# Reading a Designed Interface, Edit by Edit

The target is the antirestriction protein ArdR from Gammaproteobacteria, and the binder is a 94-residue minibinder.

Target sequence: MTNLCEALRATANKWRKINQDHRGGIVMIWQGTVYGWKDSLRDASHERPGVFAVDETGHIFIAAGGDDYNGAKGWVAADLDKQ

Starting binder sequence: SDVAEAERFVERIEELLREGPSRLSAEKVEEIRRGLREGYERLRRHGRRADVRELRRAVNEWHQENQALMSPATRQAFMDLHEFLDDAEHRAPQ

Co-folded model of the target and the binder:
Amino acid sequence: MTNLCEALRATANKWRKINQDHRGGIVMIWQGTVYGWKDSLRDASHERPGVFAVDETGHIFIAAGGDDYNGAKGWVAADLDKQ
Amino acid sequence: SDVAEAERFVERIEELLREGPSRLSAEKVEEIRRGLREGYERLRRHGRRADVRELRRAVNEWHQENQALMSPATRQAFMDLHEFLDDAEHRAPQ
Repeated sequence: MTNLCEALRATANKWRKINQDHRGGIVMIWQGTVYGWKDSLRDASHERPGVFAVDETGHIFIAAGGDDYNGAKGWVAADLDKQ
Repeated sequence: SDVAEAERFVERIEELLREGPSRLSAEKVEEIRRGLREGYERLRRHGRRADVRELRRAVNEWHQENQALMSPATRQAFMDLHEFLDDAEHRAPQ
């Protein structure tokens, strides 16, 4: 695995294997480590800019815009190899 | 109630920090414990969306900044509280 997207997918898949009661939604990753999960691609404003989200199909999003206090403005697609 | 549920999650984290195998310094443990208790008390007394939001933000920050020193159980407890607060924020009155 030679790029960020594959590393993020691997990290999310590993977490999902352990947490099988959290199907669907997005796995949220900060600096390479899972810190949360949401049941859908929602509430970007609850997350700081720069958080990655990985859905069950391996699509990757980044929390973009805003600031640390107000949270991000939205989820934006971040995986050029799959979108 | 959301207040009672939040207390349950906070108490679980406090238990793990007190007893636990985490490699956090005593100073960091006390910082987190105090902050959790203060945030919970504000939520209990006022119960507004902003109180939920501020506790959610603090919980995320502590988790993200300290995860390498946390036991697996402690990390899971932080994630559980985050997930609960994330949902509870939508239910809380403004």

The structures and the verdicts below are all computed predictions; no binding has been measured.

## E83L + D86E

Both edits fall on helix 4 of the binder. In the reference, which for now is the starting design, E83 hydrogen-bonds to the target's H22 and lies against its W37. D86 forms salt bridges with the target's K38 and R42 and a hydrogen bond with its H46, though the target's acidic D43 and E47 are also near.

Together, E83L and D86E probably impair binding, by a large predicted margin, so the reference stays. L83 rests on the target's W15, H22 and W37, and E86 keeps both salt bridges, but the hydrogen bonds to H22 and H46 are gone. Losing those polar partners may be the cost, though the pair cannot be separated.

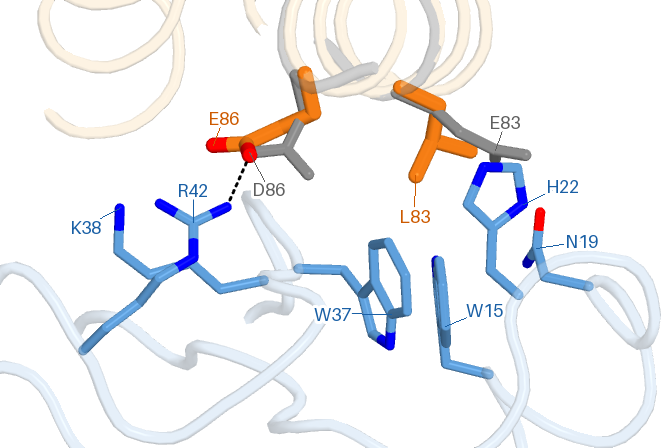
Close-up of E83L and D86E, with the old side chains gray, the new ones orange and the target's W15, N19, H22, W37, K38 and R42 blue; the old binder is laid onto the new pose. Only one of the repeated predictions is pictured each time, with dashes for its possible hydrogen bonds; the discussion ignores those that don't recur across predictions.

## Q67I

Q67, on helix 3 of the binder, lies against T33 on a target strand. The edit swaps a polar side chain for a hydrophobic one.

Q67I against the target: no predicted effect, and the reference stays. I67 still covers T33 and adds contact with the target's Y35. Elsewhere, the binder's N60 stops touching Y35 and bonds to the backbone of H46 instead, while R53 loses its hydrogen bond to the backbone of Y69. The extra hydrophobic contact is perhaps offset by these changes.

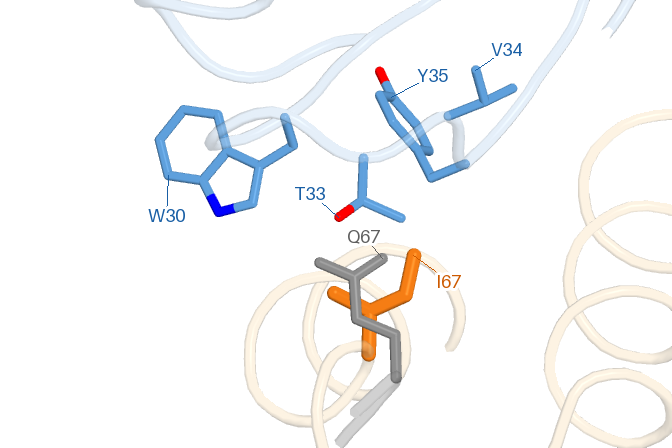
Close-up of Q67I with the target's W30, T33, V34 and Y35.

## R56S + Q64E

Both positions are on helix 3. R56 rests on the target's H46 and hydrogen-bonds to its backbone. Q64 lies against the target's W30 and Y35 and hydrogen-bonds to R48.

Following R56S and Q64E, this binder is expected to bind the target much less tightly, and the reference stays. The model settles on no reliable pose, so there are no new contacts to read. An acid at 64 could in principle attract the target's R48, so simple charge does not explain the result.

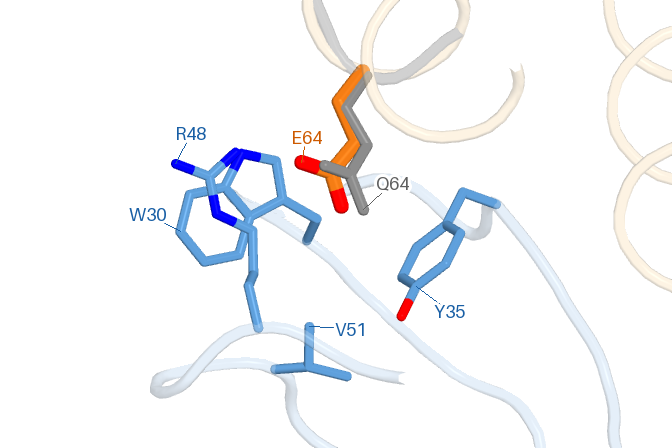
Close-up of Q64E with the target's W30, Y35, R48 and V51, the variant laid onto the earlier design's pose.

## D86K

This edit revisits D86, the binder residue that bridges the target's K38 and R42, and reverses its charge.

Entry note: the D86K variant is predicted to bind the target far less tightly than the reference, which stays. No dependable pose emerges. The likely reason is repulsion: a lysine here would face two basic target residues where an aspartate had paired with them. The nearby acids D43 and E47 evidently do not make up for that in the prediction.

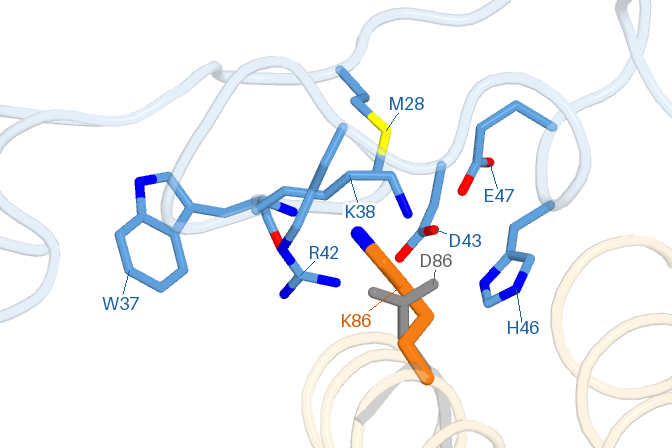
Close-up of D86K with the target's M28, W37, K38, R42, D43, H46 and E47, the variant laid onto the earlier design's pose.

## E61R

E61, on helix 3, has no lasting contact with the target in the reference. The edit turns an acid into a long base.

E61R probably makes no difference to binding, and the reference stays. Yet the new side chain is busy: R61 forms a salt bridge with the target's D68, hydrogen-bonds to that residue's backbone and lies against R48. Attraction to D68 may be cancelled by repulsion from R48, which is also positive. New contacts do not guarantee a better prediction.

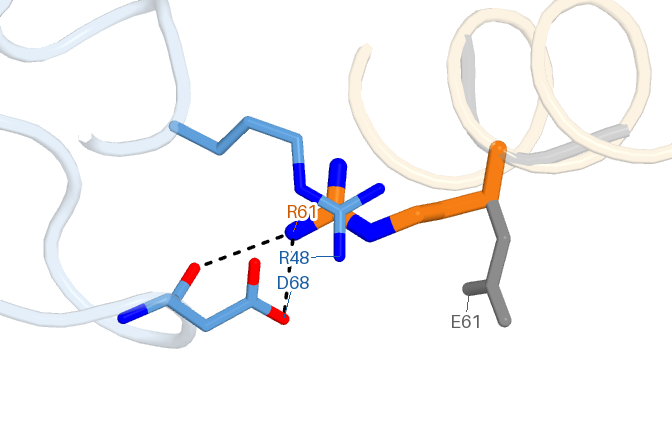
Close-up of E61R with the target's R48 and D68.

## E89R

E89, on helix 4, rests against the target's H46. The edit replaces its negative charge with a positive one on a longer side chain.

E89R against the target: strongly unfavorable, as predicted. The reference stays. The model finds no trustworthy pose, so the new arginine's contacts are unknown. One possible reason is the loss of the negative charge beside H46.

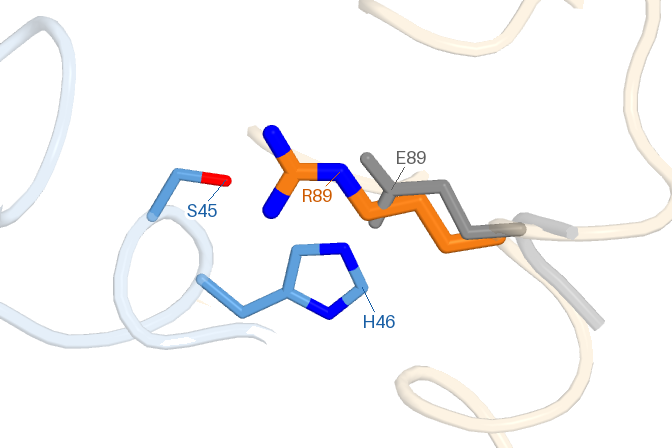
Close-up of E89R with the target's S45 and H46.

## H82R

H82, also on helix 4, only grazes the target's M28, Y35, G36 and E47. Arginine offers more reach and a full positive charge.

Following H82R, this binder is predicted to bind the target as tightly as the reference, which stays. R82 forms a salt bridge with the target's E47 and lies against Y35, but it also comes near the basic K38. Meanwhile, the binder's Q64 loses its hydrogen bond to R48 and H90 its packing against D43. The gains and losses plausibly balance.

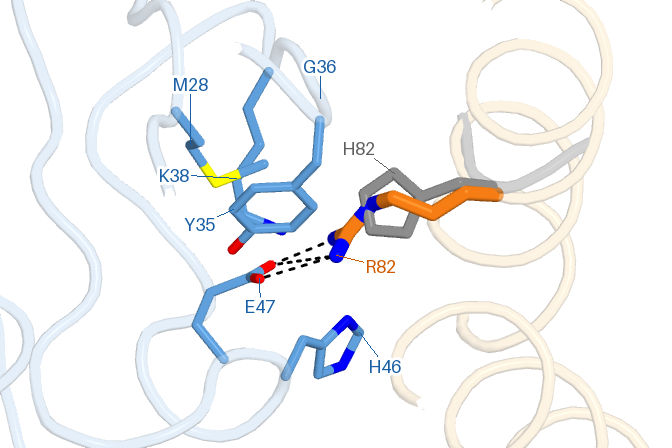
Close-up of H82R with the target's M28, Y35, G36, K38, H46 and E47.

## E89N

Here E89, the neighbor of the target's H46, becomes a shorter, neutral asparagine.

Entry note: the E89N variant is predicted to bind the target far less tightly than the reference, which stays. Again there is no reliable pose. Arginine and asparagine differ in size and charge, but both remove the acid, so a negative charge at 89 may be what matters.

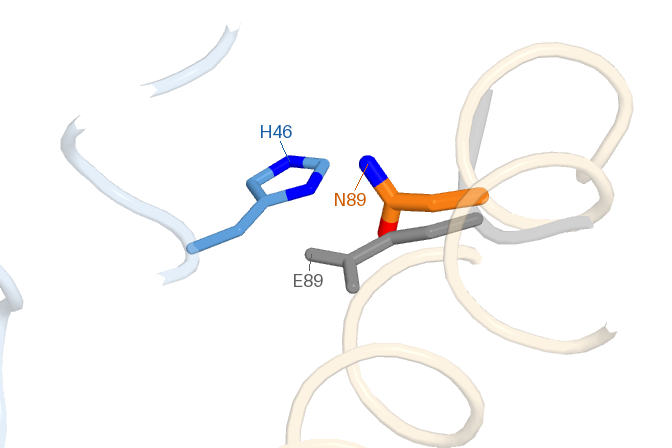
Close-up of E89N with the target's H46.

## R53E

R53, on helix 3, hydrogen-bonds to the backbone of the target's Y69. The edit reverses its charge.

R53E probably impairs binding, and by a large margin; the reference stays. E53 has no stable contact, and the binder shifts its pose. Contacts from N60 to the target's Y35, Q64 to R48 and H90 to D43 are lost along the way. The Y69 bond also vanishes in Q67I, which is predicted to be harmless, so its loss alone is a poor explanation; the wider shift is a likelier one.

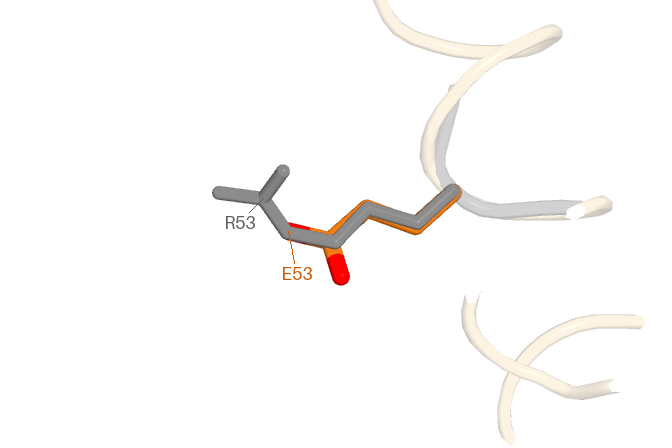
Close-up of R53E, with the old binder laid onto the new pose and no target residue close enough to be drawn.

## E54R + R56Y

E54 hydrogen-bonds to the target's Y69, and R56 contacts H46. Both are on helix 3, and the edits bring in a base and an aromatic ring.

E54R and R56Y against the target: no predicted effect, so the reference stays. R54 has no steady partner. Y56 lies against the target's H46 and E47 and hydrogen-bonds to K38 and E47. Contacts around Y69 thin out, and D86 loses its bond to H46, which may offset what the tyrosine gains.

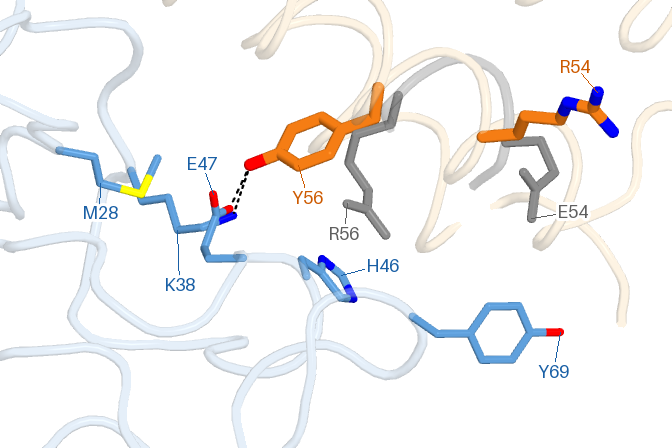
Close-up of E54R and R56Y with the target's M28, K38, H46, E47 and Y69.

## Q64R + Q67E

In the reference, Q64 spans the target's W30, Y35 and R48, while Q67 covers T33. Both side chains now become charged.

Following Q64R and Q67E, this binder is expected to bind the target much less tightly, and the reference stays. R64 leaves the two aromatic residues and ends up against R48, base beside base, while E67 touches nothing steadily. Repulsion at R48 is a reasonable suspect, but the edits came together.

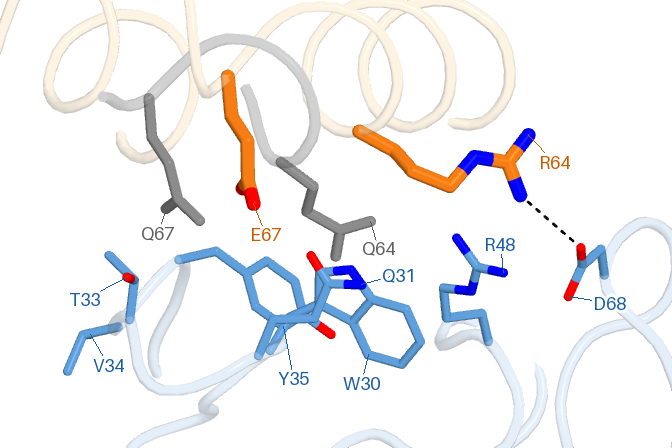
Close-up of Q64R and Q67E with the target's W30, Q31, T33, V34, Y35, R48 and D68.

## R56N

R56 rests on the target's H46 and bonds to its backbone; asparagine is shorter and uncharged.

Entry note: the R56N variant is predicted to bind the target about as tightly as the reference, which stays. N56 makes no lasting contact, while the binder's R53 moves its hydrogen bond from the backbone of Y69 to that of S45. The arginine's own contacts therefore seem dispensable.

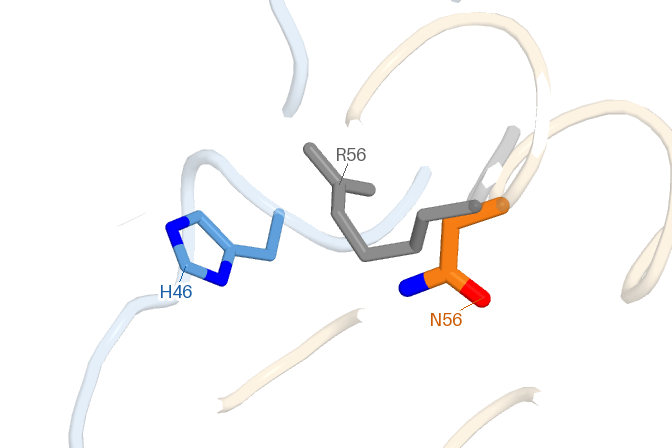
Close-up of R56N with the target's H46.

## R53V + Q67V

R53 bonds to the backbone of the target's Y69, and Q67 lies against T33. Both become valine.

R53V and Q67V together probably impair binding, by a large predicted margin. The reference stays. V67 still covers T33, but V53 touches nothing steadily. The same contacts from N60, Q64 and H90 disappear as in R53E. That points toward position 53 without proving it.

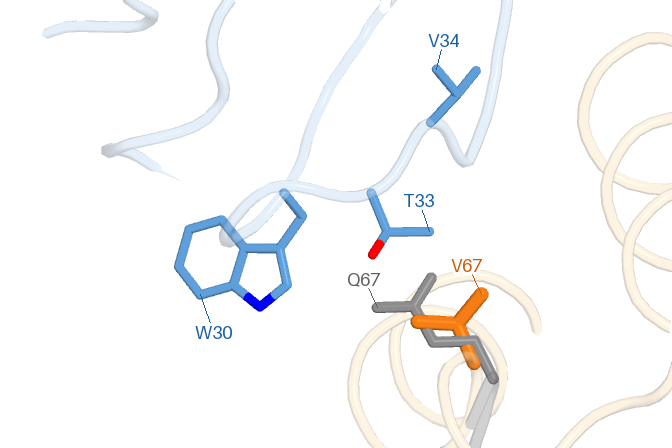
Close-up of Q67V with the target's W30, T33 and V34.

## H63F + Q64R

H63 lies against the target's Y35, beside Q64 with its contacts to W30, Y35 and R48.

H63F and Q64R against the target: strongly unfavorable, by prediction, and the reference stays. F63 still meets Y35, and R64 rests on W30, T33 and Y35, but the pose shifts and M79 loses contact with the target's V34. The new contacts look respectable, so they do not explain the size of the loss.

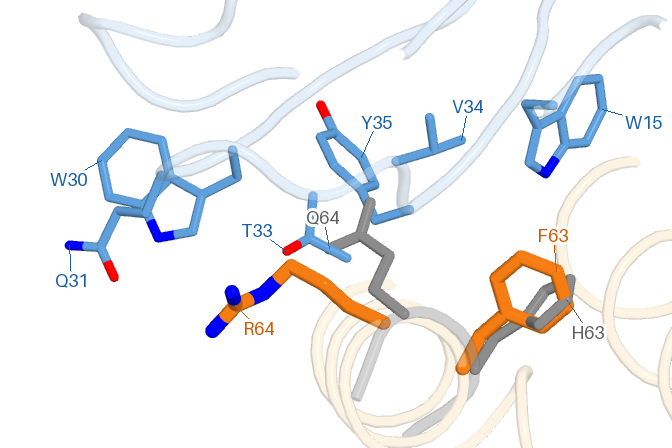
Close-up of H63F and Q64R with the target's W15, W30, Q31, T33, V34 and Y35, the old binder laid onto the new pose.

## Q76N + D86E

Q76, on helix 4, makes only slight contact with the target's N19. D86 holds K38, R42 and H46. Each edit changes side-chain length by one carbon and keeps the chemical type.

Following Q76N and D86E, this binder is expected to bind the target much less tightly; the reference stays. With no dependable pose, the contacts cannot say why. D86E has now appeared in two poor predictions, each time with a companion edit.

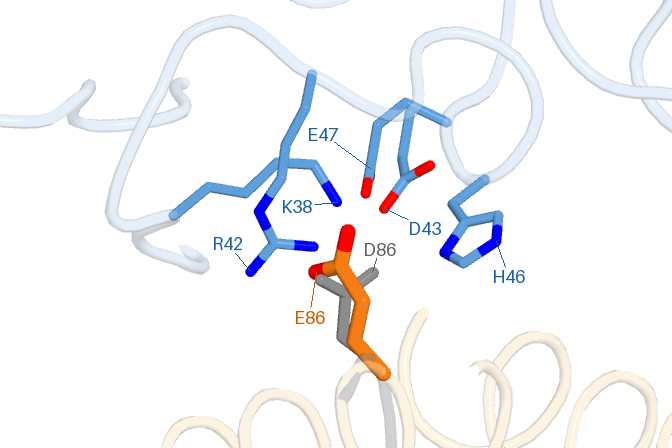
Close-up of D86E with the target's K38, R42, D43, H46 and E47, the variant laid onto the earlier design's pose.

## R56L

Position 56 returns, with R56 still resting on the target's H46 and bonded to its backbone. Leucine gives up the charge and the hydrogen bond.

Entry note: the R56L variant is predicted to bind the target more tightly than the reference, and it becomes the new reference. L56 keeps the packing against H46. Nearby, the binder's N60 and H82 both gain hydrogen bonds to the target's E47. A hydrophobic side chain probably suits this spot because it can cover H46 without needing a polar partner.

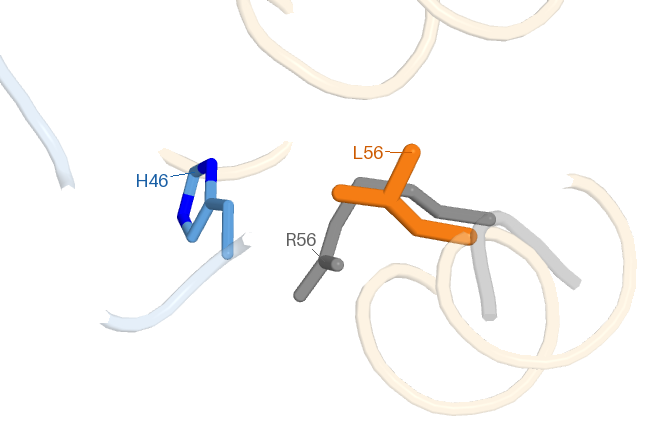
Close-up of R56L with the target's H46.

## Q64L + E65D

These edits are made on the R56L design. Q64 still contacts the target's W30, Y35 and R48, while E65 has no steady partner in this reference.

Q64L and E65D together probably improve binding, and the pair is carried forward as the new reference. L64 lies against W30, Y35 and R48, and D65 forms a salt bridge with R48. Hydrophobic cover over the aromatics and an acid facing a base are both sensible chemistry, but the edits' shares cannot be separated.

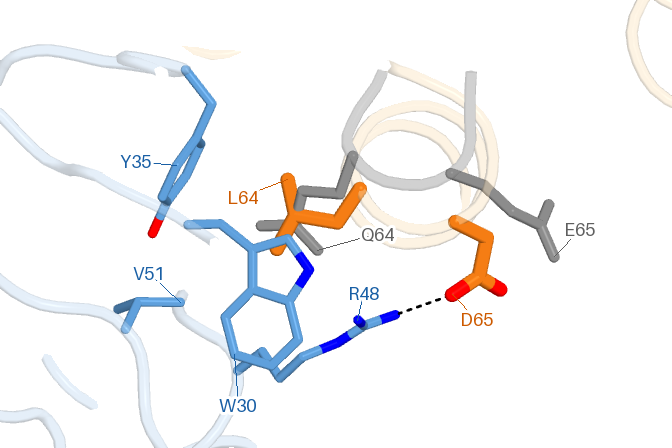
Close-up of Q64L and E65D with the target's W30, Y35, R48 and V51.

## M79F + E83Q

On helix 4, M79 sits among the target's W15, V34, Y35 and G36, and E83 contacts H22 and W37.

M79F and E83Q against the target: no predicted effect, and the reference stays. F79 trades V34 for W37, and Q83 keeps the hydrogen bond to H22 but not the contact with W37. Much of the original character survives, which may be why little changes.

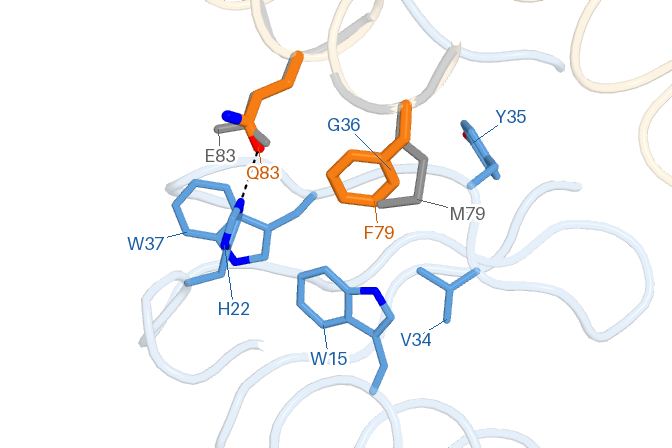
Close-up of M79F and E83Q with the target's W15, H22, V34, Y35, G36 and W37.

## E54Q + H90F

E54, on helix 3, hydrogen-bonds to the target's Y69. H90, on helix 4, bonds to D43 and lies against it.

Following E54Q and H90F, this binder is predicted to bind the target as tightly as the reference, which stays. Neither new side chain holds a steady contact, and D87 loses its salt bridge with R42. The binder's R57, however, turns from Y69 to H46 and the backbone of D68, perhaps compensating.

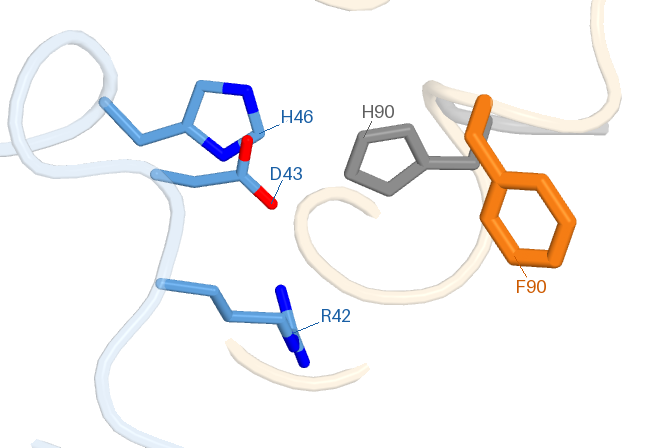
Close-up of H90F with the target's R42, D43 and H46.

## The final design

The best design overall carries R56L, Q64L and E65D, and is predicted to bind better than the start.

Final binder sequence: SDVAEAERFVERIEELLREGPSRLSAEKVEEIRRGLREGYERLRRHGRRADVRELLRAVNEWHLDNQALMSPATRQAFMDLHEFLDDAEHRAPQ

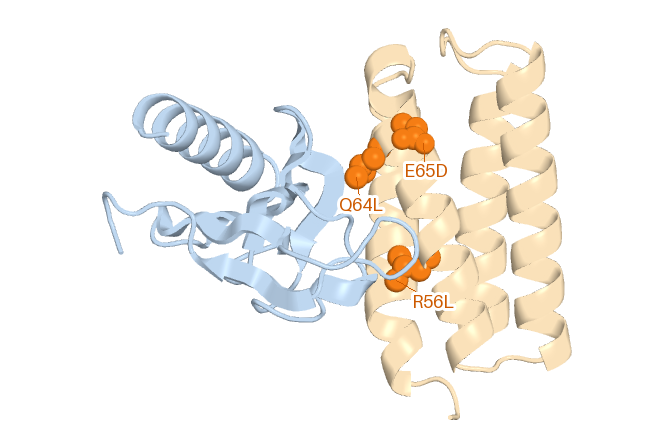
The whole final complex, with the target pale blue, the binder pale orange and the side chains that differ from the start shown as orange spheres.

## What this target wants from a binder

The predictions favor two binder helices with distinct jobs. On helix 3, position 56 does best with leucine against the target's H46; asparagine, and tyrosine alongside E54R, merely hold level. Position 64 favors leucine over W30 and Y35. Arginine and glutamate there appear only in poor variants, always with a second edit, so the warning against charge is strong but not isolated. An aspartate at 65 can pair with R48, though its own contribution is untested. Position 53 favors arginine: glutamate alone is predicted to be very costly, and valine fares badly in a pair.

On helix 4, position 86 needs an acid facing K38 and R42. Lysine is clearly disfavored, and aspartate looks safer than glutamate, with the doubt that paired edits bring. Position 89 favors glutamate beside H46, since both single replacements are predicted to be very harmful. M79 and E83 supply hydrophobic and polar contact respectively; phenylalanine and glutamine together are tolerated.

Other positions are more forgiving. Single edits at 61, 67 and 82 change little, even when they add contacts. The broad lesson is to cover the aromatic patch with hydrophobic side chains, keep acids facing the target's bases, avoid placing new bases beside them, and judge a contact by what the rest of the interface gives up for it.